Client: The target is UPF0102 protein A2218_11480, from unclassified Elusimicrobiota.
Target sequence: MSSSDLGRLAEDKAAEYLKTLGYKILDLRWGCPLGELDIVASEGGTMVFVEVRSRSSSSYGFPSETVTKKKQAKVIKAALSYLKAKNLKPEELRFDVIGFTGGAGEPEHIINAFEAGGYTF
Starting nanobody, numbered sequentially: EVQLQASGGGFVQPGGSLRLSCAASGYTLSDYNIGWFRQAPGKEREFVSAIGSSPSSKTYYADSVKGRFTISRDNSKNTVYLQMNSLRAEDTATYYCAPVVRIGGRWFVAESDYWGQGTQVTVSS

Co-folded model of the target and the binder:
């Protein structure tokens, strides 16, 4: 299975998991010149952007070790671009991470996972 | 494209009052969440206050200004106001308004690298 196939499988599983929790899925794999958004969802009045991670068993540490402030800023900029493109002005945004280990279908959902410093991106 | 103009700054003695205005041309401000930030020389910018888009127009304040500052919206004038009462020396700063969004309980400017032109508030005896 290619890394591209594994990523798509993980994203689809994450979307289904979120639906079981009552989230509304708005978009999958949305892209713009600034970056990509794996899942765009809403929970209540909050727009939720979900970064999906997967790792093969026994390879490397949990994917959160690769999320830098620079990567987080890129995802946030892509999210703001999404809002502009869709003419949406939600009061509240949230950035979550969903991780899968070994493809077992056991999601780890980290709510509000991004560290945002300052007041601009 | 939204262009916001902050105005109403000036010199005032401790305990005095000022009202800042945030106005836009070409856009309806009631559709936006609007926030005020301030920056003193040599310090980082900090959040002051925010008001949500209409109709909710829910208000938010930094702890340092709560009870002294009041943010409000006048849709007929397409303007957001920051009424600053009981001013203190530590309120001295350049004040900026911007469209904002809330992420993880903190307020951010909704447009990358947008700050616009600010208005100076100086509180000094």
């Amino acid at each position: 299975m290619s890394s591209s196939d594994l990523g798509r499988l993980a994203e689809d599983k994450a979307a289904e998991y979120l639906k079981t929790l009552g989230y509304k899925i708005l978009d999958l794999r949305w892209g713009c010149p600034l970056g990509e958004l794996d899942i765009v969802a809403s929970e209540g009045g909050t727009m939720v952007f979900v970064e999906v991670r997967s790792r093969s068993s026994s390879s490397y540490g949990f994917p959160s070790e690769t999320v830098t402030k620079k990567k987080q800023a890129k995802v946030i900029k892509a999210a703001l671009s999404y809002l502009k493109a869709k003419n949406l002005k939600p009061e509240e945004l949230r950035f979550d991470v969903i991780g899968f280990t070994g493809g077992a279908g056991e999601p780890e959902h980290i709510i509000n996972a991004f560290e945002a410093g300052g007041y601009t991106f | 494209e939204v262009q916001l103009q902050a105005s109403g700054g000036g010199f005032v003695q401790p305990g005095g009052s000022l009202r800042l205005s945030c106005a836009a041309s070409g856009y309806t401000l009631s559709d936006y969440n609007i926030g005020w930030f301030r920056q003193a020389p040599g310090k980082e910018r900090e959040f002051v206050s925010a008001i949500g888009s209409s109709p909710s127009s829910k208000t938010y304040y930094a702890d340092s200004v709560k009870g002294r500052f009041t943010i409000s919206r006048d849709n007929s004038k397409n303007t957001v106001y920051l009424q600053m009462n009981s001013l203190r020396a530590e309120d001295t700063a350049t004040y900026y308004c911007a469209p904002v969004v809330r992420i993880g309980g903190r307020w951010f400017v909704a447009e990358s690298d947008y700050w616009g032109q600010g208005t100076q508030v100086t509180v000094s005896s």
All structures, contacts and binding effects discussed here are model predictions, not experimental findings.

Client: The first step puts threonine in place of Asp31 in CDR1 and threonine in place of Val109 in CDR3. What happens?

Consultant: This pair is predicted to weaken binding greatly, so the starting design stays the reference. There, the nanobody's Asp31 rests against the target's Lys89, while Val109 pairs backbone to backbone with target Tyr119 and touches Thr120. With both mutations, the model no longer places either residue reliably. Losing Asp31's negative charge near a lysine may contribute, but the two effects can't be separated.

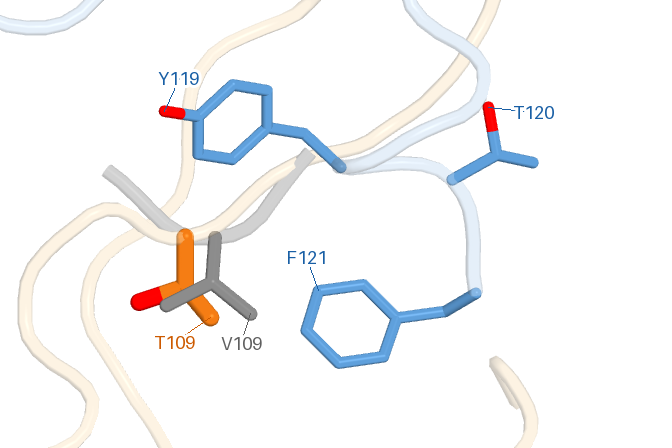
Threonine (orange) in place of the nanobody's Val109 (gray), with target residues Tyr119, Thr120 and Phe121 in blue. Each close-up shows one of several predicted models, with close polar atoms joined by dashes; the description keeps to bonds found in a majority of the models.

Client: Next, isoleucine in place of Asn33 in CDR1, with serine in place of Gly104 in CDR3?

Consultant: The calculation sees essentially no change, and the reference stays. Asn33's side chain hydrogen-bonds to the backbone of target Pro90 and lies against Glu91; Ile33 only grazes both. Ser104, where glycine made slight contact, gains a backbone pairing with target Leu93 and a hydrogen bond to target Asn112. Polar contacts lost at one site and gained at the other may roughly cancel.

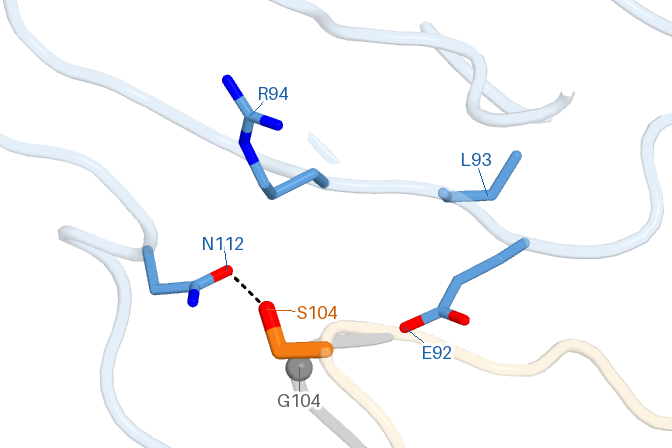
Serine in place of the nanobody's Gly104, near target residues Glu92, Leu93, Arg94 and Asn112.

Client: What about two CDR3 leucines, one in place of Phe108 and one in place of Ala110?

Consultant: Together they are predicted to strengthen binding, and this design becomes the new reference. Phe108 sits against the target's Ala116, Gly118, Tyr119 and Phe121. Leu108 instead meets Leu80, Tyr119 and Thr120, while Leu110 lightly touches Leu80 and Leu83. The whole pose shifts: Phe37 and Arg45 of the framework now reach target Phe121, though Val109 gives up its pairing with Tyr119. Apolar leucines plausibly suit the target's own leucines, but neither mutation can claim the gain alone.

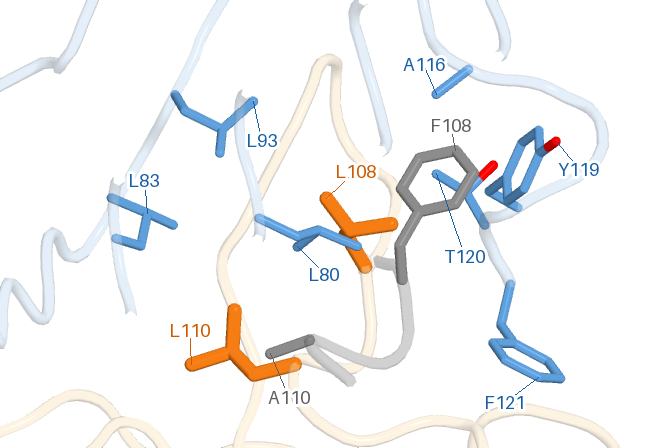
Leucines in place of the nanobody's Phe108 and Ala110, with target residues Leu80, Leu83, Leu93, Ala116, Tyr119, Thr120 and Phe121.

Client: Now lysine in place of Arg102 and phenylalanine in place of Arg106, both in CDR3?

Consultant: Binding is predicted to weaken, so the reference holds. Lys102 keeps everything Arg102 has: backbone pairing with target Glu91 and Leu93, and a salt bridge with Glu92. Position 106 differs more. Arg106 hydrogen-bonds to both the backbone and the side chain of target Thr120 and also covers Phe121, whereas Phe106 lies against Glu115. A phenylalanine side chain can't replace those hydrogen bonds, which may explain the loss, although the pose also shifts.

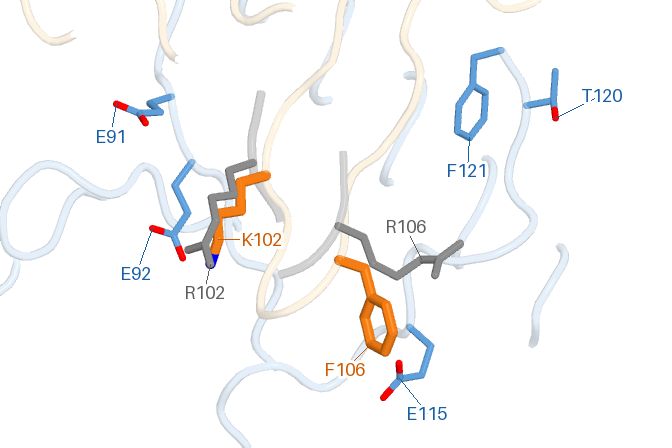
Lysine in place of the nanobody's Arg102 and phenylalanine in place of Arg106, near target residues Glu91, Glu92, Glu115, Thr120 and Phe121.

Client: And serine in place of Ile103, plus serine in place of Glu111, again in CDR3?

Consultant: The calculation disfavors this pair, and the reference is unchanged. Ile103 nestles against the target's Leu93, Phe95 and Glu115. Ser103 keeps only Leu93, adding a hydrogen bond to its backbone. Glu111 has slight contact with target Lys84, and Ser111 has none. A small polar serine probably covers this apolar surface less well, but the second mutation may matter too.

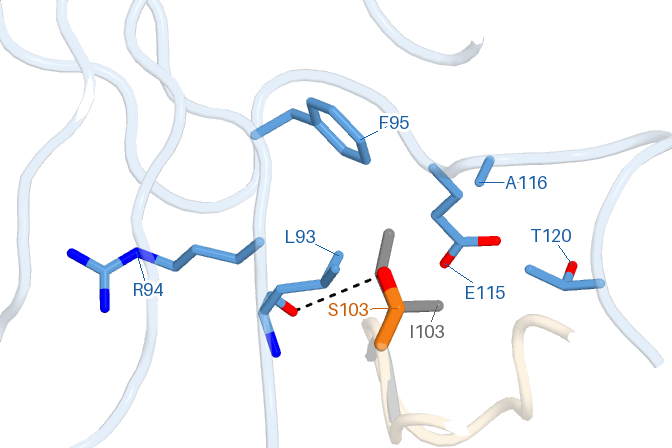
Serine in place of the nanobody's Ile103, with target residues Leu93, Arg94, Phe95, Glu115, Ala116 and Thr120.

Client: How does phenylalanine in place of Tyr32 in CDR1 fare, with glycine in place of Ser53 in CDR2?

Consultant: It is predicted to weaken binding, so nothing carries forward. The contacts don't explain why. Tyr32 and Phe32 both rest against target Lys89, and neither Ser53 nor Gly53 has a steady partner. Elsewhere, Leu108 loses its contact with target Thr120 while Val101 gains one with Glu91.

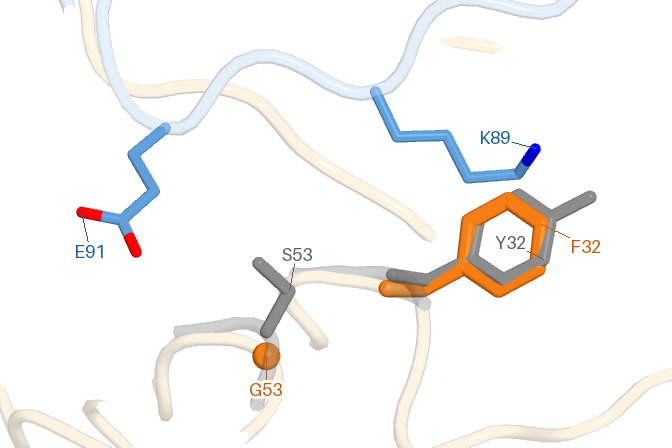
Phenylalanine in place of the nanobody's Tyr32 and glycine in place of Ser53, near target residues Lys89 and Glu91.

Client: Suppose threonine takes the place of Asn33 in CDR1, and asparagine the place of Gly105 in CDR3?

Consultant: This one is favored by the calculation and becomes the reference. Thr33 gives up Asn33's hydrogen bond to the backbone of target Pro90 and only brushes Glu91. Asn105 makes slight contact with Glu115, where Gly105 had none. Meanwhile Ser53, itself unchanged, now hydrogen-bonds to target Glu91 through both backbone and side chain. Those new polar contacts may offset the one lost, but the step doesn't show which mutation helps.

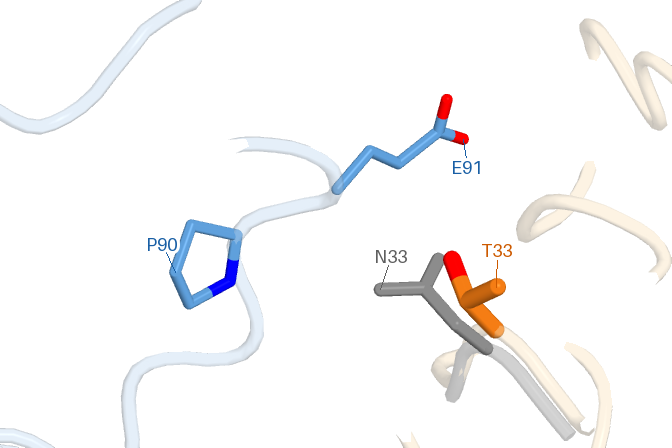
Threonine in place of the nanobody's Asn33, with target residues Pro90 and Glu91.

Client: Phenylalanine in place of Tyr32 returns, this time with tyrosine in place of Leu108 in CDR3. The outcome?

Consultant: A large predicted loss of binding; the reference stays put. Phe32 again keeps the contact with target Lys89. Tyr108 actually touches more than Leu108 does, adding Ile76 and Thr120 to Leu80 and Tyr119. However, Val101 loses Pro90 and Glu91, and Arg102 loses its salt bridge with Glu92. The bulkier aromatic ring may disturb neighboring contacts, though the blame is shared with position 32.

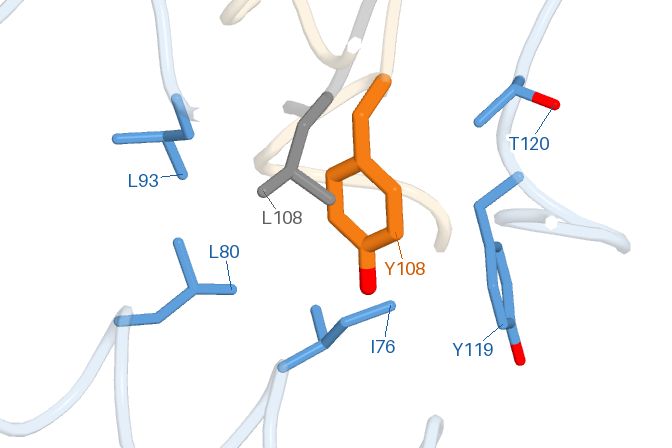
Tyrosine in place of the nanobody's Leu108, near target residues Ile76, Leu80, Leu93, Tyr119 and Thr120.

Client: Within CDR3, what do arginine in place of Ile103 and tyrosine in place of Leu110 do?

Consultant: They are predicted to weaken binding, and the reference remains. Arg103 still touches target Leu93, reaches Phe95, and hydrogen-bonds to the backbones of Phe114 and Glu115. Tyr110 settles on Leu83, which Leu110 only grazes. Yet Arg106 loses its hydrogen bonds to Thr120, and Ser56 loses one to Glu91. A charged side chain may suit the apolar Leu93 and Phe95 less well than isoleucine, but the pairing leaves this open.

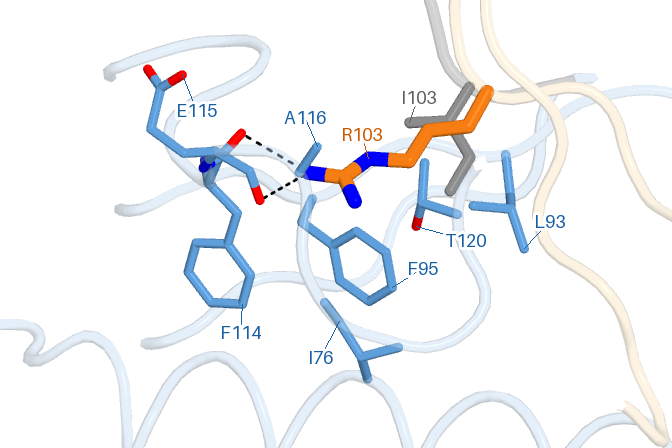
Arginine in place of the nanobody's Ile103, with target residues Ile76, Leu93, Phe95, Phe114, Glu115, Ala116 and Thr120.

Client: Turning to CDR2, what about valine in place of Gly52 and glycine in place of Ser53?

Consultant: Predicted binding stays about level, so the reference is kept. Val52 lies against target Glu91, which Gly52 scarcely meets, while Gly53 drops both of Ser53's hydrogen bonds to that residue. Ser56 loses its bond to Glu91 as well, but the nanobody's Glu1 forms a salt bridge with target Lys84. Such gains and losses may balance.

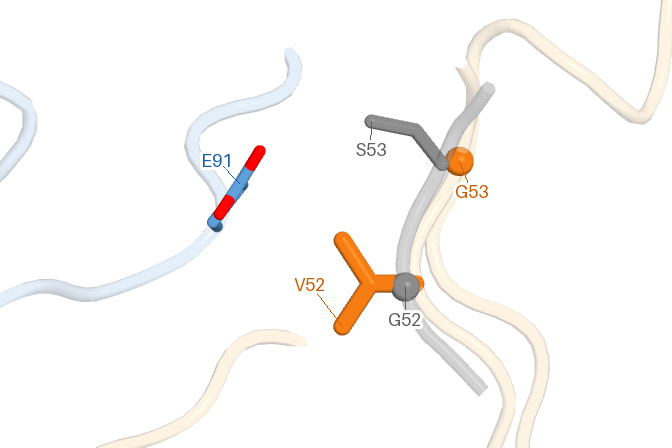
Valine in place of the nanobody's Gly52 and glycine in place of Ser53, beside target residue Glu91.

Client: Then asparagine in place of Ser56 in CDR2, together with leucine in place of Ser112 in CDR3?

Consultant: The pair is predicted to strengthen binding, giving a new reference. Asn56 loses Ser56's hydrogen bond to target Glu91. Ser112 has no steady contact, but Leu112 rests on Leu80 and Tyr119. Nearby, Leu108 also reaches Ile76, and Glu111 forms a salt bridge with Lys84. Added apolar contact at 112 is a plausible source of the gain, though the mutations aren't tested apart.

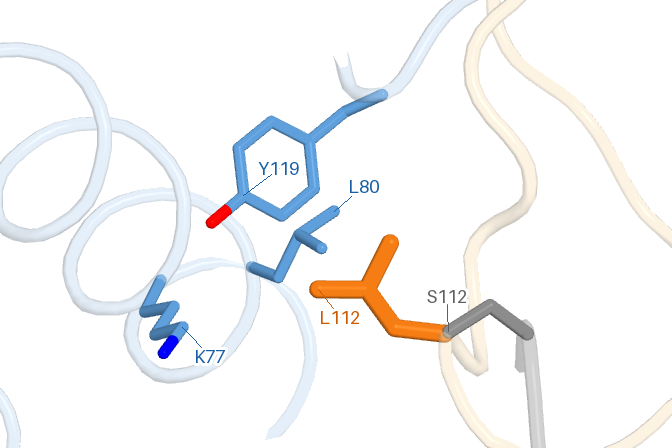
Leucine in place of the nanobody's Ser112, with target residues Lys77, Leu80 and Tyr119.

Client: Would tryptophan in place of Tyr32, with phenylalanine in place of Leu108, do better?

Consultant: No, the calculation strongly disfavors it, and the reference stands. Trp32 still sits on target Lys89. Phe108 keeps Ile76 and Leu80 but trades Tyr119 and Thr120 for Ala116. Val101 loses Pro90, and the salt bridge between Glu111 and target Lys84 disappears. As with tyrosine, a larger ring at 108 may fit less well, but position 32 changes here too.

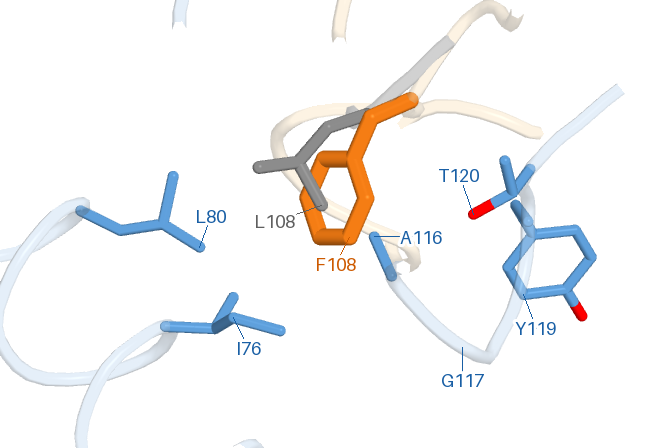
Phenylalanine in place of the nanobody's Leu108, near target residues Ile76, Leu80, Ala116, Gly117, Tyr119 and Thr120.

Client: And lysine in place of Ser53 in CDR2, with phenylalanine in place of Gly104 in CDR3?

Consultant: No real difference is predicted, and the reference carries on. Lys53 keeps the backbone hydrogen bond to target Glu91, lies against that residue, and adds a side-chain bond to the backbone of Lys89. Phe104 covers Glu115, which Gly104 only skims. The contacts don't show why these additions bring no benefit.

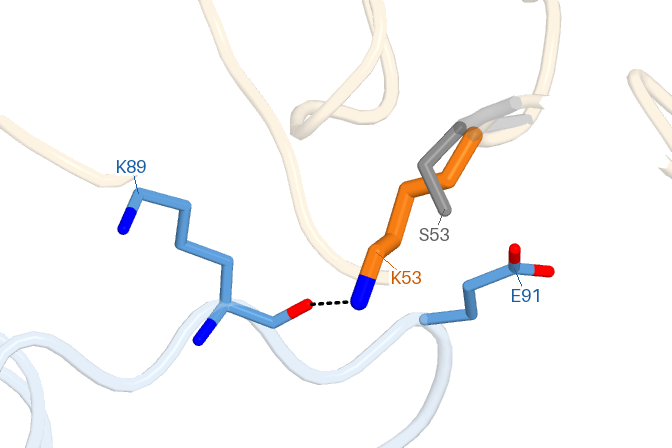
Lysine in place of the nanobody's Ser53, with target residues Lys89 and Glu91.

Client: Staying in CDR2, how about phenylalanine in place of Gly52 and glutamine in place of Ser53?

Consultant: Again the prediction barely moves, so the reference is retained. Phe52 and Gln53 both lie against target Glu91, and Gln53 also hydrogen-bonds to the backbone of Lys89. Ser53's two bonds to Glu91 go, but Asn56 gains one, while Val101 loses its contact there. One set of Glu91 contacts may simply replace another.

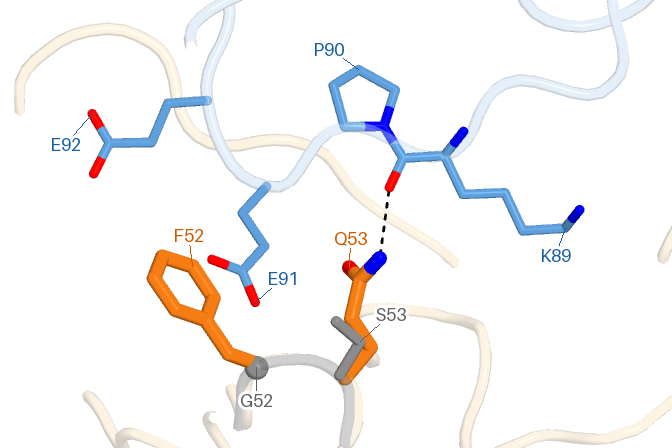
Phenylalanine in place of the nanobody's Gly52 and glutamine in place of Ser53, near target residues Lys89, Pro90, Glu91 and Glu92.

Client: What follows from isoleucine in place of Thr33 in CDR1 and arginine in place of Glu111 in CDR3?

Consultant: Binding is predicted to weaken, and the reference survives. Ile33 makes fuller contact with target Glu91 than Thr33 does. Arg111, however, loses Glu111's salt bridge with Lys84 and finds no steady partner. Arginine and lysine are both positively charged, so that swap is a likely cause, though not an isolated one.

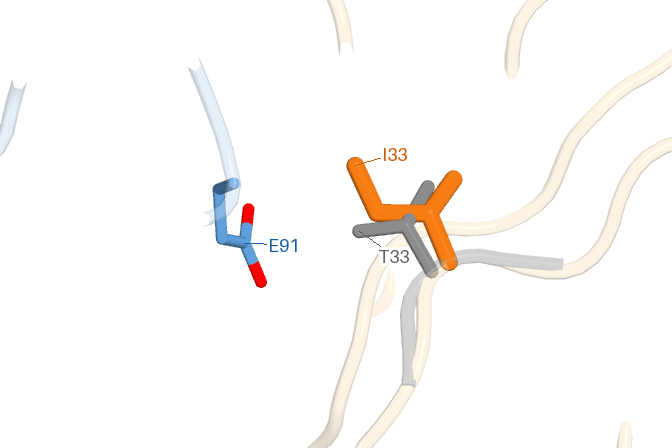
Isoleucine in place of the nanobody's Thr33, beside target residue Glu91.

Client: Which design finishes best overall?

Consultant: The one that adds Asn56 and Leu112, on top of Leu108, Leu110, Thr33 and Asn105. It is predicted to bind far more strongly than the start, with a confidently modelled interface.
Final nanobody: EVQLQASGGGFVQPGGSLRLSCAASGYTLSDYTIGWFRQAPGKEREFVSAIGSSPNSKTYYADSVKGRFTISRDNSKNTVYLQMNSLRAEDTATYYCAPVVRIGNRWLVLELDYWGQGTQVTVSS

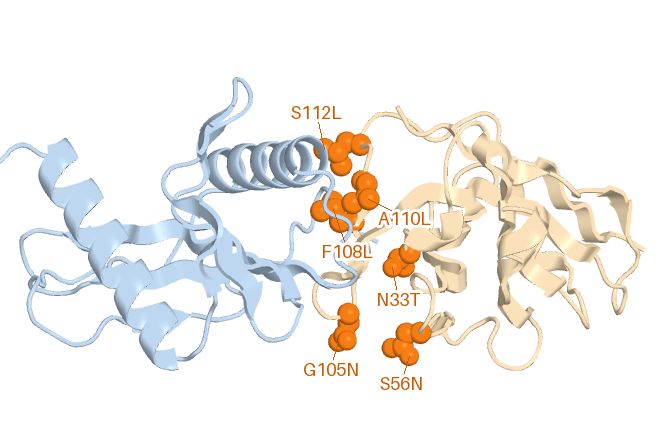
The whole final complex, target in pale blue and nanobody in pale orange, with the side chains that differ from the start shown as orange spheres.

Client: So what does this target want from a binder?

Consultant: The predictions favor a CDR3 that carries most of the interface. Leucines at 108 and 112 suit the target's apolar patch around Ile76, Leu80 and Tyr119; aromatic rings at 108 are best avoided. Isoleucine at 103 is preferred over serine or arginine against Leu93. Arginine at 106 serves Thr120 with hydrogen bonds, and a negative charge at 111 suits Lys84.

Around Lys89, keeping Asp31 and Tyr32 looks prudent, although the contacts don't explain tyrosine's advantage. Near Glu91, threonine at 33 belongs to a favored pair, while positions 52 and 53 tolerate several side chains with little predicted gain. Most of these lessons come from paired mutations, so they are leanings rather than proven rules for single positions.